# Mutating a minibinder against the toxin CcdB

The surface of CcdB covered by this binder runs from an exposed strand, across neighbouring loops, to the end of the toxin's C-terminal helix. The binder, a 90-residue miniprotein, lays its second and third helices over it.

Target sequence: MNQGTIFRRPDNPDYPYFVIAQSEPLESLNTRVIIPFVRWRPALPGMSKINPIVVIGDEKYILMTHLIQTVYLHELNEEDIHSYRAELRDTLVNAVDFLVTGS

Starting binder sequence: MSEVEKQAFELLKEIAEGKRIIGKKIAEKATPKDILKYQNLALLYRVAQNLLRMYQEERGENGPSEELDARLAFLIAEMRQKSEEIVYGN

Every verdict on binding here comes from a computed prediction rather than a measurement, and so does every structure. Each variant is built on the baseline, the best design so far, and compared with it.

## L75->Y

Binder L75, on helix 3, rests against target M47 and H66. If we make L75->Y, do we lose affinity?

Prediction: No, we gain it, and this variant becomes the baseline. Tyrosine keeps both contacts, reaches target G46, and hydrogen bonds to target N51 and the M47 backbone. Binder E78 also gains a hydrogen bond to target H66. A ring with a polar tip probably suits this partly polar loop surface.

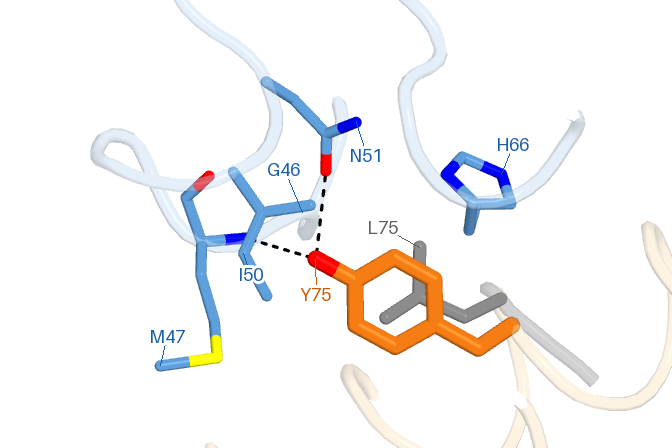
L75->Y beside target G46, M47, I50, N51 and H66, with the old side chain gray, the new one orange and target residues blue. Dashes in these pictures mark polar contacts in a single prediction; the text goes by what most predictions agree on, which may be fewer bonds.

## M54->F

In the baseline, M54 on helix 2 touches target G102. Will the target be bound less tightly after M54->F?

Prediction: No, about equally tightly, so the baseline stays. Phenylalanine adds contacts with target I50, L99 and T101, yet touching more of the target brings no clear benefit.

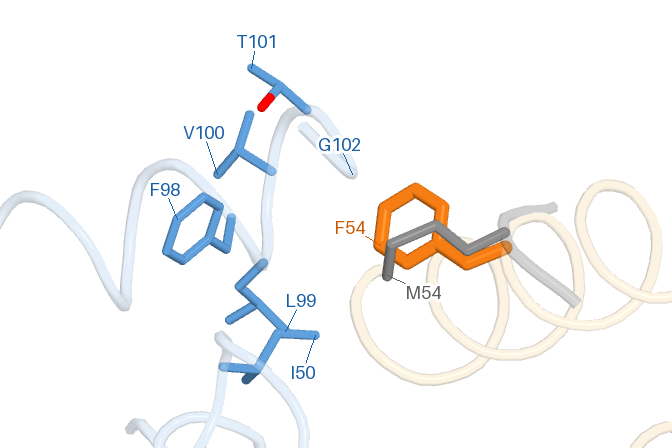
M54->F near target I50 and F98 through G102.

## L36->W/N40->Y

On helix 2, binder L36 lies along target T70, V71 and Y72, while binder N40 touches target Q69 and hydrogen bonds to the T70 backbone. What does L36->W/N40->Y do to the strength of the complex?

Prediction: It weakens it greatly, and neither mutation is kept. The binder can no longer be placed reliably. The large rings may crowd the strand, but we cannot separate their effects.

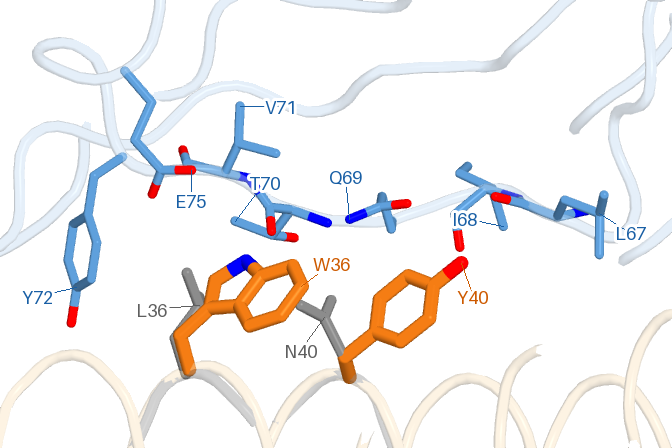
L36->W/N40->Y laid onto the earlier design's pose, beside target L67 through Y72 and E75.

## P32->Q/A70->V

Binder P32, on helix 2, meets target Y72 through packing and a backbone hydrogen bond. Binder A70, on helix 3, grazes target P45. Does P32->Q/A70->V weaken or strengthen binding?

Prediction: Neither; it is steady, and the baseline stands. Valine sits more fully against target P45, and glutamine preserves the interactions with target Y72, plausibly because a backbone bond needs no particular side chain.

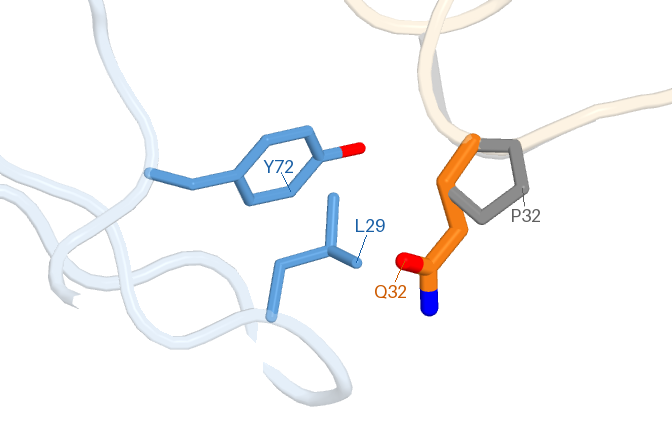
P32->Q with target L29 and Y72.

## N40->W/Y75->F

Binder N40 hydrogen bonds to the target T70 backbone, and binder Y75 to target N51 and the M47 backbone. True or false: N40->W/Y75->F strengthens binding.

Prediction: False; binding gets far weaker, and we discard the pair. No trustworthy arrangement of the complex emerges. Both mutations remove groups that were hydrogen bonding, and tryptophan adds bulk, so either or both could be responsible.

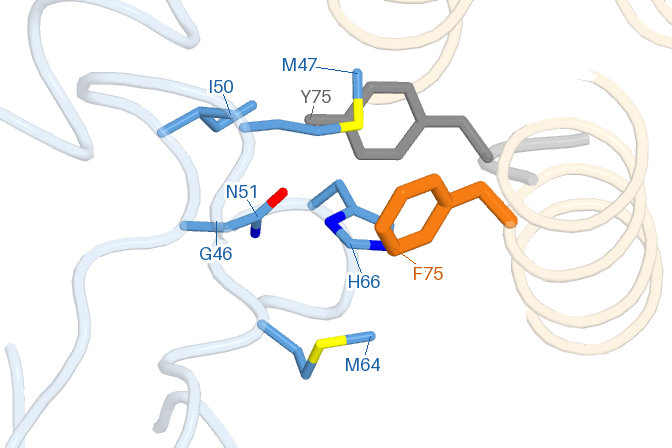
Y75->F among target G46, M47, I50, N51, M64 and H66.

## L36->F

Binder L36 covers the target strand at T70, V71 and Y72. Does L36->F hurt binding?

Prediction: Yes, it hurts badly, so leucine stays. Phenylalanine retains those neighbours and adds target T31, while binder N40 gains a hydrogen bond to target T70. These contacts do not explain the loss, though the ring may fit the strand awkwardly.

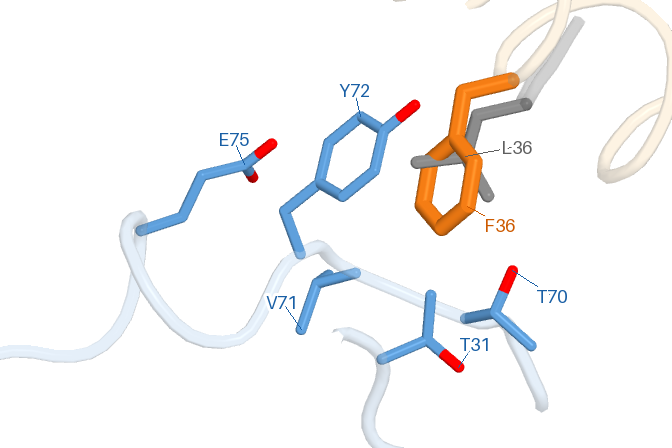
L36->F against target T31, T70, V71, Y72 and E75.

## L36->I/L43->I

Along helix 2, binder L36 contacts target T70 through Y72, and binder L43 contacts target I68. If we make L36->I/L43->I, do we lose affinity?

Prediction: No, affinity is kept, though the baseline is not replaced. Binder I36 holds the same neighbours, I43 only brushes target I68 and T70, and binder E78 loses its hydrogen bond to target H66. Aliphatic side chains of the same size appear tolerable.

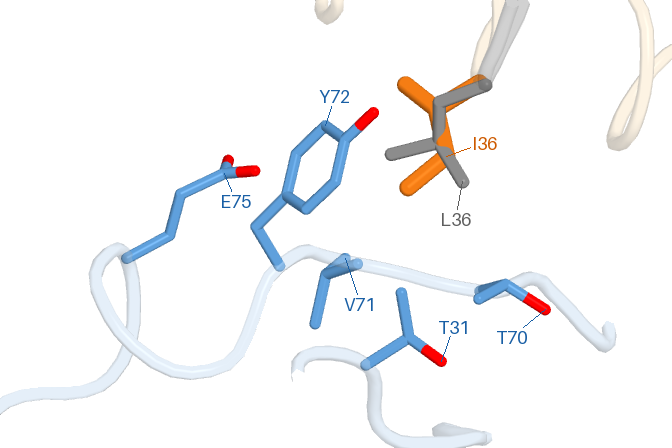
L36->I beside target T31, T70, V71, Y72 and E75.

## M54->I/Y75->S

Binder M54 touches target G102, while binder Y75 engages target G46, M47, N51 and H66. Will the target be bound less tightly after M54->I/Y75->S?

Prediction: Yes, much less tightly, and the pair is dropped. Isoleucine contacts target F98 and G102. Serine scarcely reaches target M47 and H66 and lacks tyrosine's hydrogen bonds. Losing the ring is a likely cause, although the mutations are not tested separately.

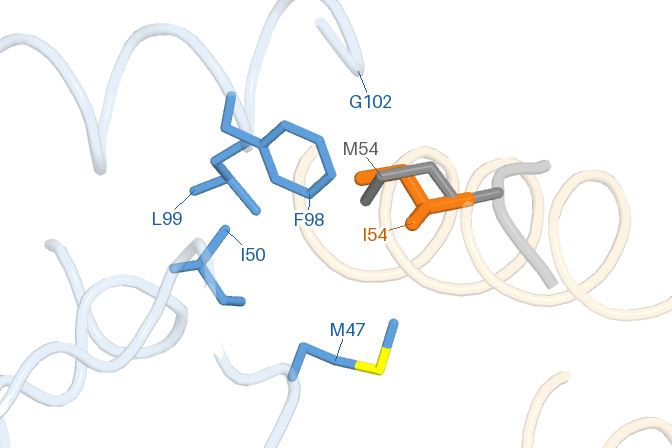
M54->I near target M47, I50, F98, L99 and G102.

## A70->E

Binder A70 makes only glancing contact with target P45. What does A70->E do to the strength of the complex?

Prediction: Nothing notable, so alanine remains. Glutamate is just as peripheral, and its charge probably stays in water.

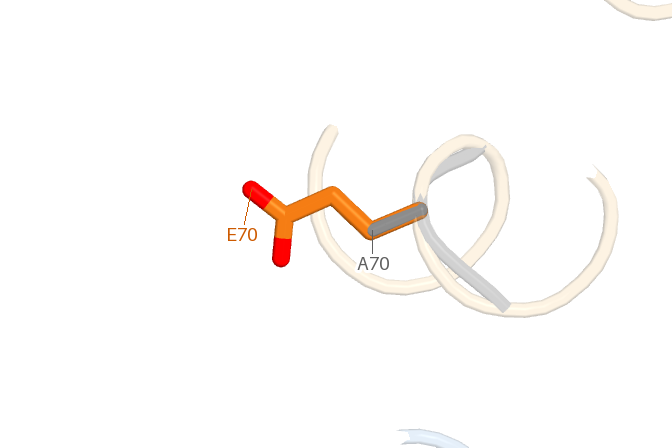
A70->E, with no target residue close enough to draw.

## R53->P

Binder R53, within helix 2, lightly touches target V100, T101 and G102. Does R53->P weaken or strengthen binding?

Prediction: It weakens binding and is rejected. Proline makes no lasting target contact, and binder L51 loses touch with target L99. Proline lacks the backbone NH that a helix uses for hydrogen bonding, so it may distort this stretch.

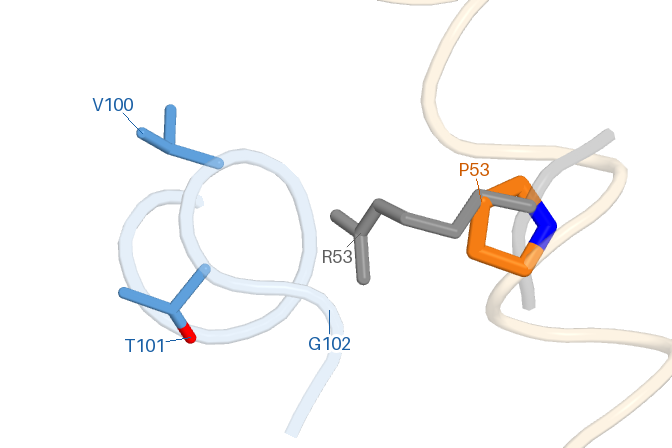
R53->P near target V100, T101 and G102.

## L44->Y/F74->Y

Binder L44, on helix 2, skims target H66. Binder F74, on helix 3, nestles among target L44, P45, G46, M64 and H66. True or false: L44->Y/F74->Y strengthens binding.

Prediction: False; binding gets weaker, and the baseline holds. Binder Y44 hydrogen bonds to the backbone of target L67 and I68, but binder Y74 loses target G46 and H66, and binder L51 loses target L99. Lost packing may outweigh the new bonds, with neither mutation singled out.

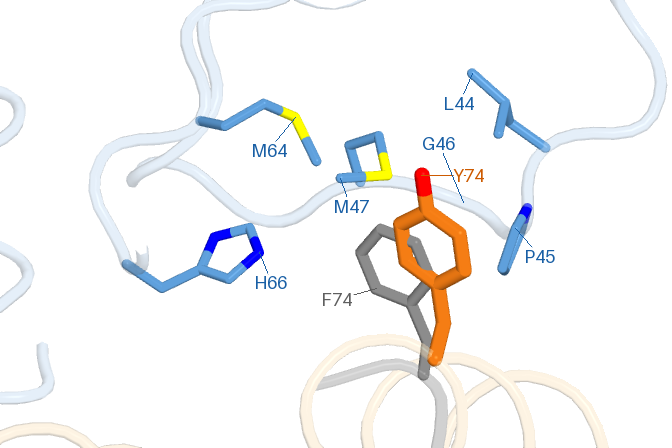
F74->Y among target L44 through M47, M64 and H66.

## P32->E

Binder P32 leans on target Y72 and forms a backbone hydrogen bond with it. Does P32->E hurt binding?

Prediction: No, binding is essentially unchanged, and we keep proline. Glutamate preserves these interactions as glutamine does, again suggesting that the side chain matters little.

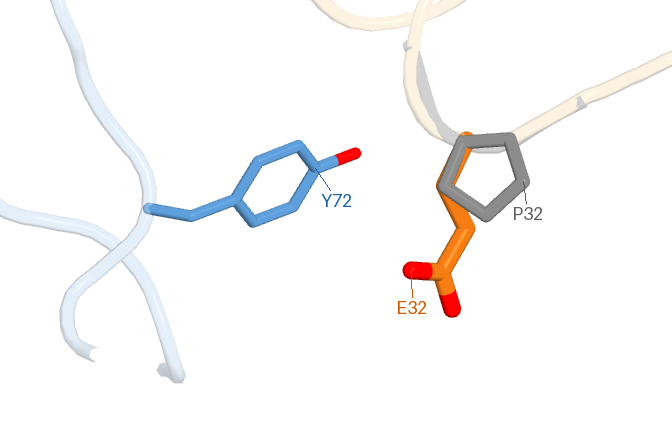
P32->E beside target Y72.

## V47->Y/M54->A

On helix 2, binder V47 sits against target H66 and L99, and binder M54 against target G102. If we make V47->Y/M54->A, do we lose affinity?

Prediction: Yes, affinity falls sharply, and neither mutation is carried forward. The binder's placement is too uncertain to read contacts from. Tyrosine may overfill valine's space, alanine may leave a gap, or both.

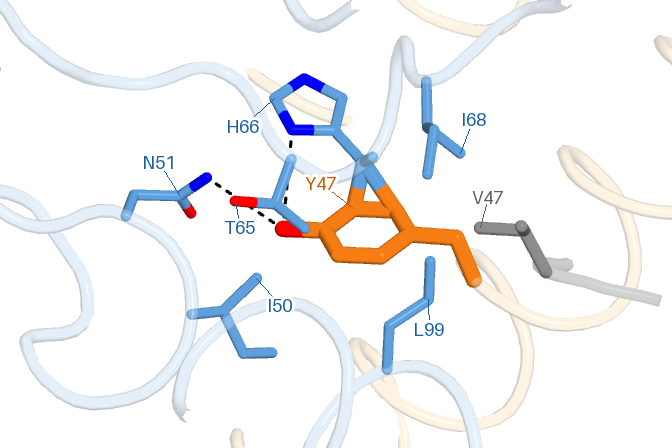
V47->Y among target I50, N51, T65, H66, I68 and L99.

## R71->S

Binder R71, on helix 3, lies across target P45, G46 and M47. Will the target be bound less tightly after R71->S?

Prediction: No, about equally tightly, and the baseline is unchanged. Serine hardly reaches that loop, which suggests that arginine's packing contributes little overall.

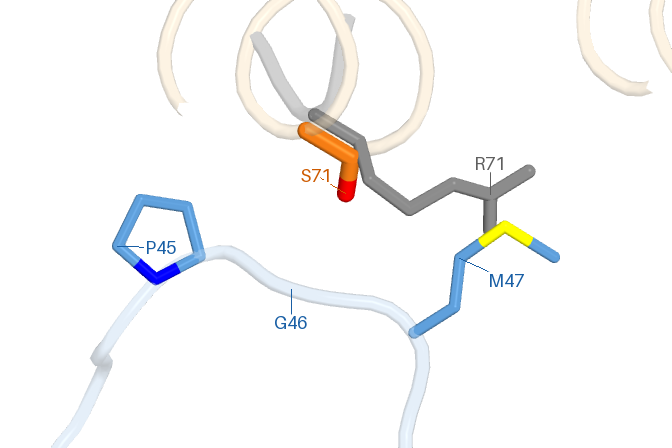
R71->S beside target P45, G46 and M47.

## M54->F/E78->T

Binder M54 touches target G102, and binder E78, on helix 3, packs against and hydrogen bonds to target H66. What does M54->F/E78->T do to the strength of the complex?

Prediction: It strengthens it, and both mutations enter the baseline. Phenylalanine again contacts target I50, L99, T101 and G102. Threonine hydrogen bonds to target H66 while packing against M64 and L67, so its short, uncharged side chain may suit these nonpolar neighbours. Since M54->F alone is neutral, the gain appears to need E78->T, either by itself or together with the ring.

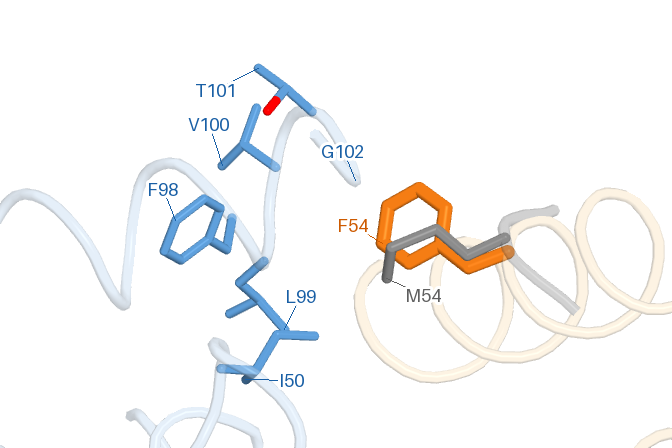
M54->F with target I50 and F98 through G102.

## Y38->F/A77->S

Neither binder Y38, on helix 2, nor A77, on helix 3, consistently contacts the target. Does Y38->F/A77->S weaken or strengthen binding?

Prediction: Neither; it holds steady, and the pair is not adopted. Both replacements also stay clear of the target, which probably explains the result. Binder K82 comes near the similarly charged target R9 without evident cost.

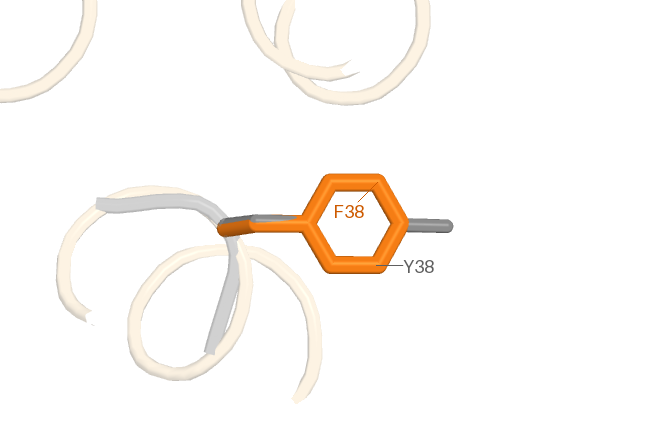
Y38->F, with no target residue near enough to draw.

## N40->Y

Binder N40 touches target Q69 and hydrogen bonds to the T70 backbone. True or false: N40->Y strengthens binding.

Prediction: False; binding gets far weaker, so asparagine stays. Tyrosine contacts target I68 and Q69 and bonds to the L67 backbone instead. Binder R71 loses target S48, and binder T78 loses target L67. Asparagine's short reach probably matches the gap to the strand, whereas a ring disturbs the wider fit.

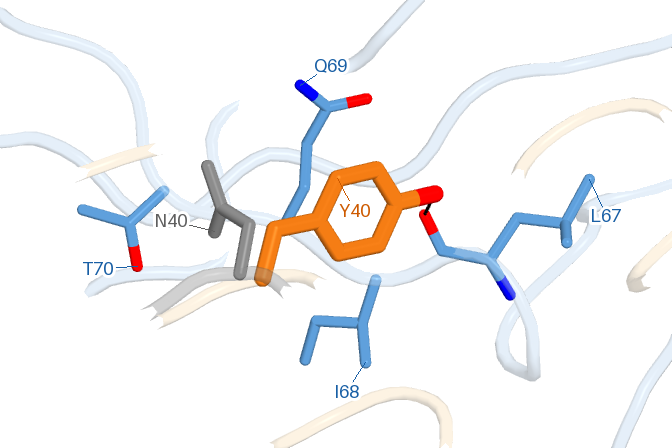
N40->Y beside target L67, I68, Q69 and T70.

## N40->R/Y75->F

Binder N40 bonds to the target T70 backbone. In this baseline, binder Y75 hydrogen bonds to target S48 and N51 and rests on H66. Does N40->R/Y75->F hurt binding?

Prediction: Yes, it hurts severely, and the baseline is retained. Arginine keeps the backbone bond and forms a salt bridge with target E75. Phenylalanine still touches target H66 but cannot hydrogen bond, and binder K82 loses its bond to target Q69. The missing hydroxyl, arginine's length or both may outweigh the salt bridge.

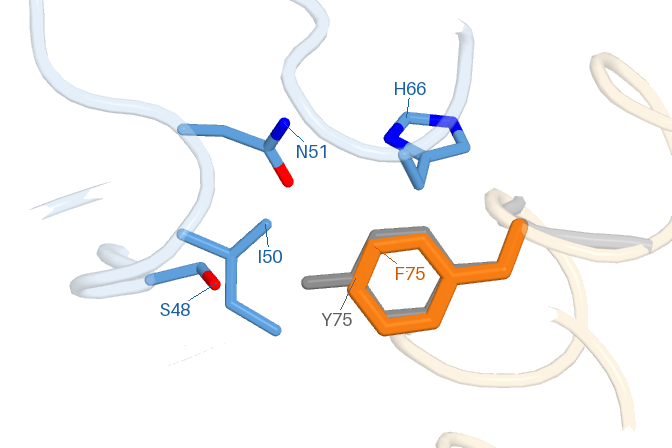
Y75->F near target S48, I50, N51 and H66.

## L75->Y/M54->F/E78->T

The best design overall carries these three mutations. It is predicted to bind far better than the starting binder, with a confidently modelled interface.

Final binder sequence: MSEVEKQAFELLKEIAEGKRIIGKKIAEKATPKDILKYQNLALLYRVAQNLLRFYQEERGENGPSEELDARLAFYIATMRQKSEEIVYGN

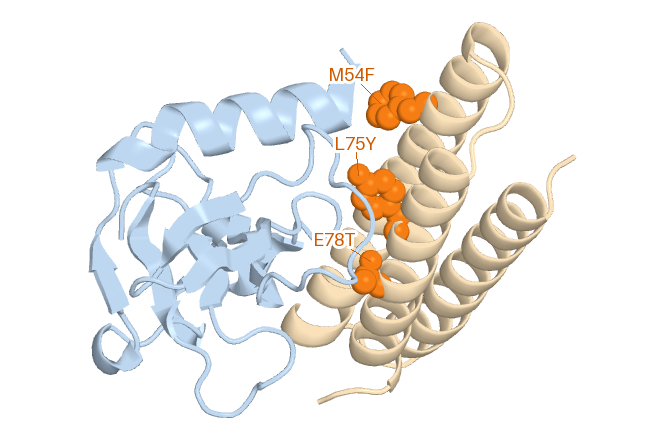
The whole final complex, with the target pale blue, the binder pale orange and the side chains from L75->Y/M54->F/E78->T as orange spheres.

So what does CcdB want from a binder? Along the target strand, the predictions favor modest side chains on helix 2: leucine or isoleucine at binder positions 36 and 43, and asparagine at 40 to meet the target T70 backbone. Further along, the favored design keeps a compact V47 against target H66 and L99, and places F54 by the target's C-terminal helix, where methionine also serves.

Over the target loops, the predictions favor packing combined with well-placed hydroxyl groups on helix 3. Binder F74 supplies a nonpolar ring, Y75 reaches target S48 and N51, and binder T78, tested only alongside F54, bonds to target H66. Binder positions 32, 38, 70, 71 and 77 tolerate the replacements tried.

The predictions argue against aromatic rings at binder positions 36 and 40, and against proline at 53. Less certainly, because these mutations come only in pairs, they disfavor replacing binder Y75, enlarging V47, or putting tyrosines at 44 and 74. Extra contacts alone are a poor guide on this surface, where the favored mutations add interactions while largely preserving the existing fit.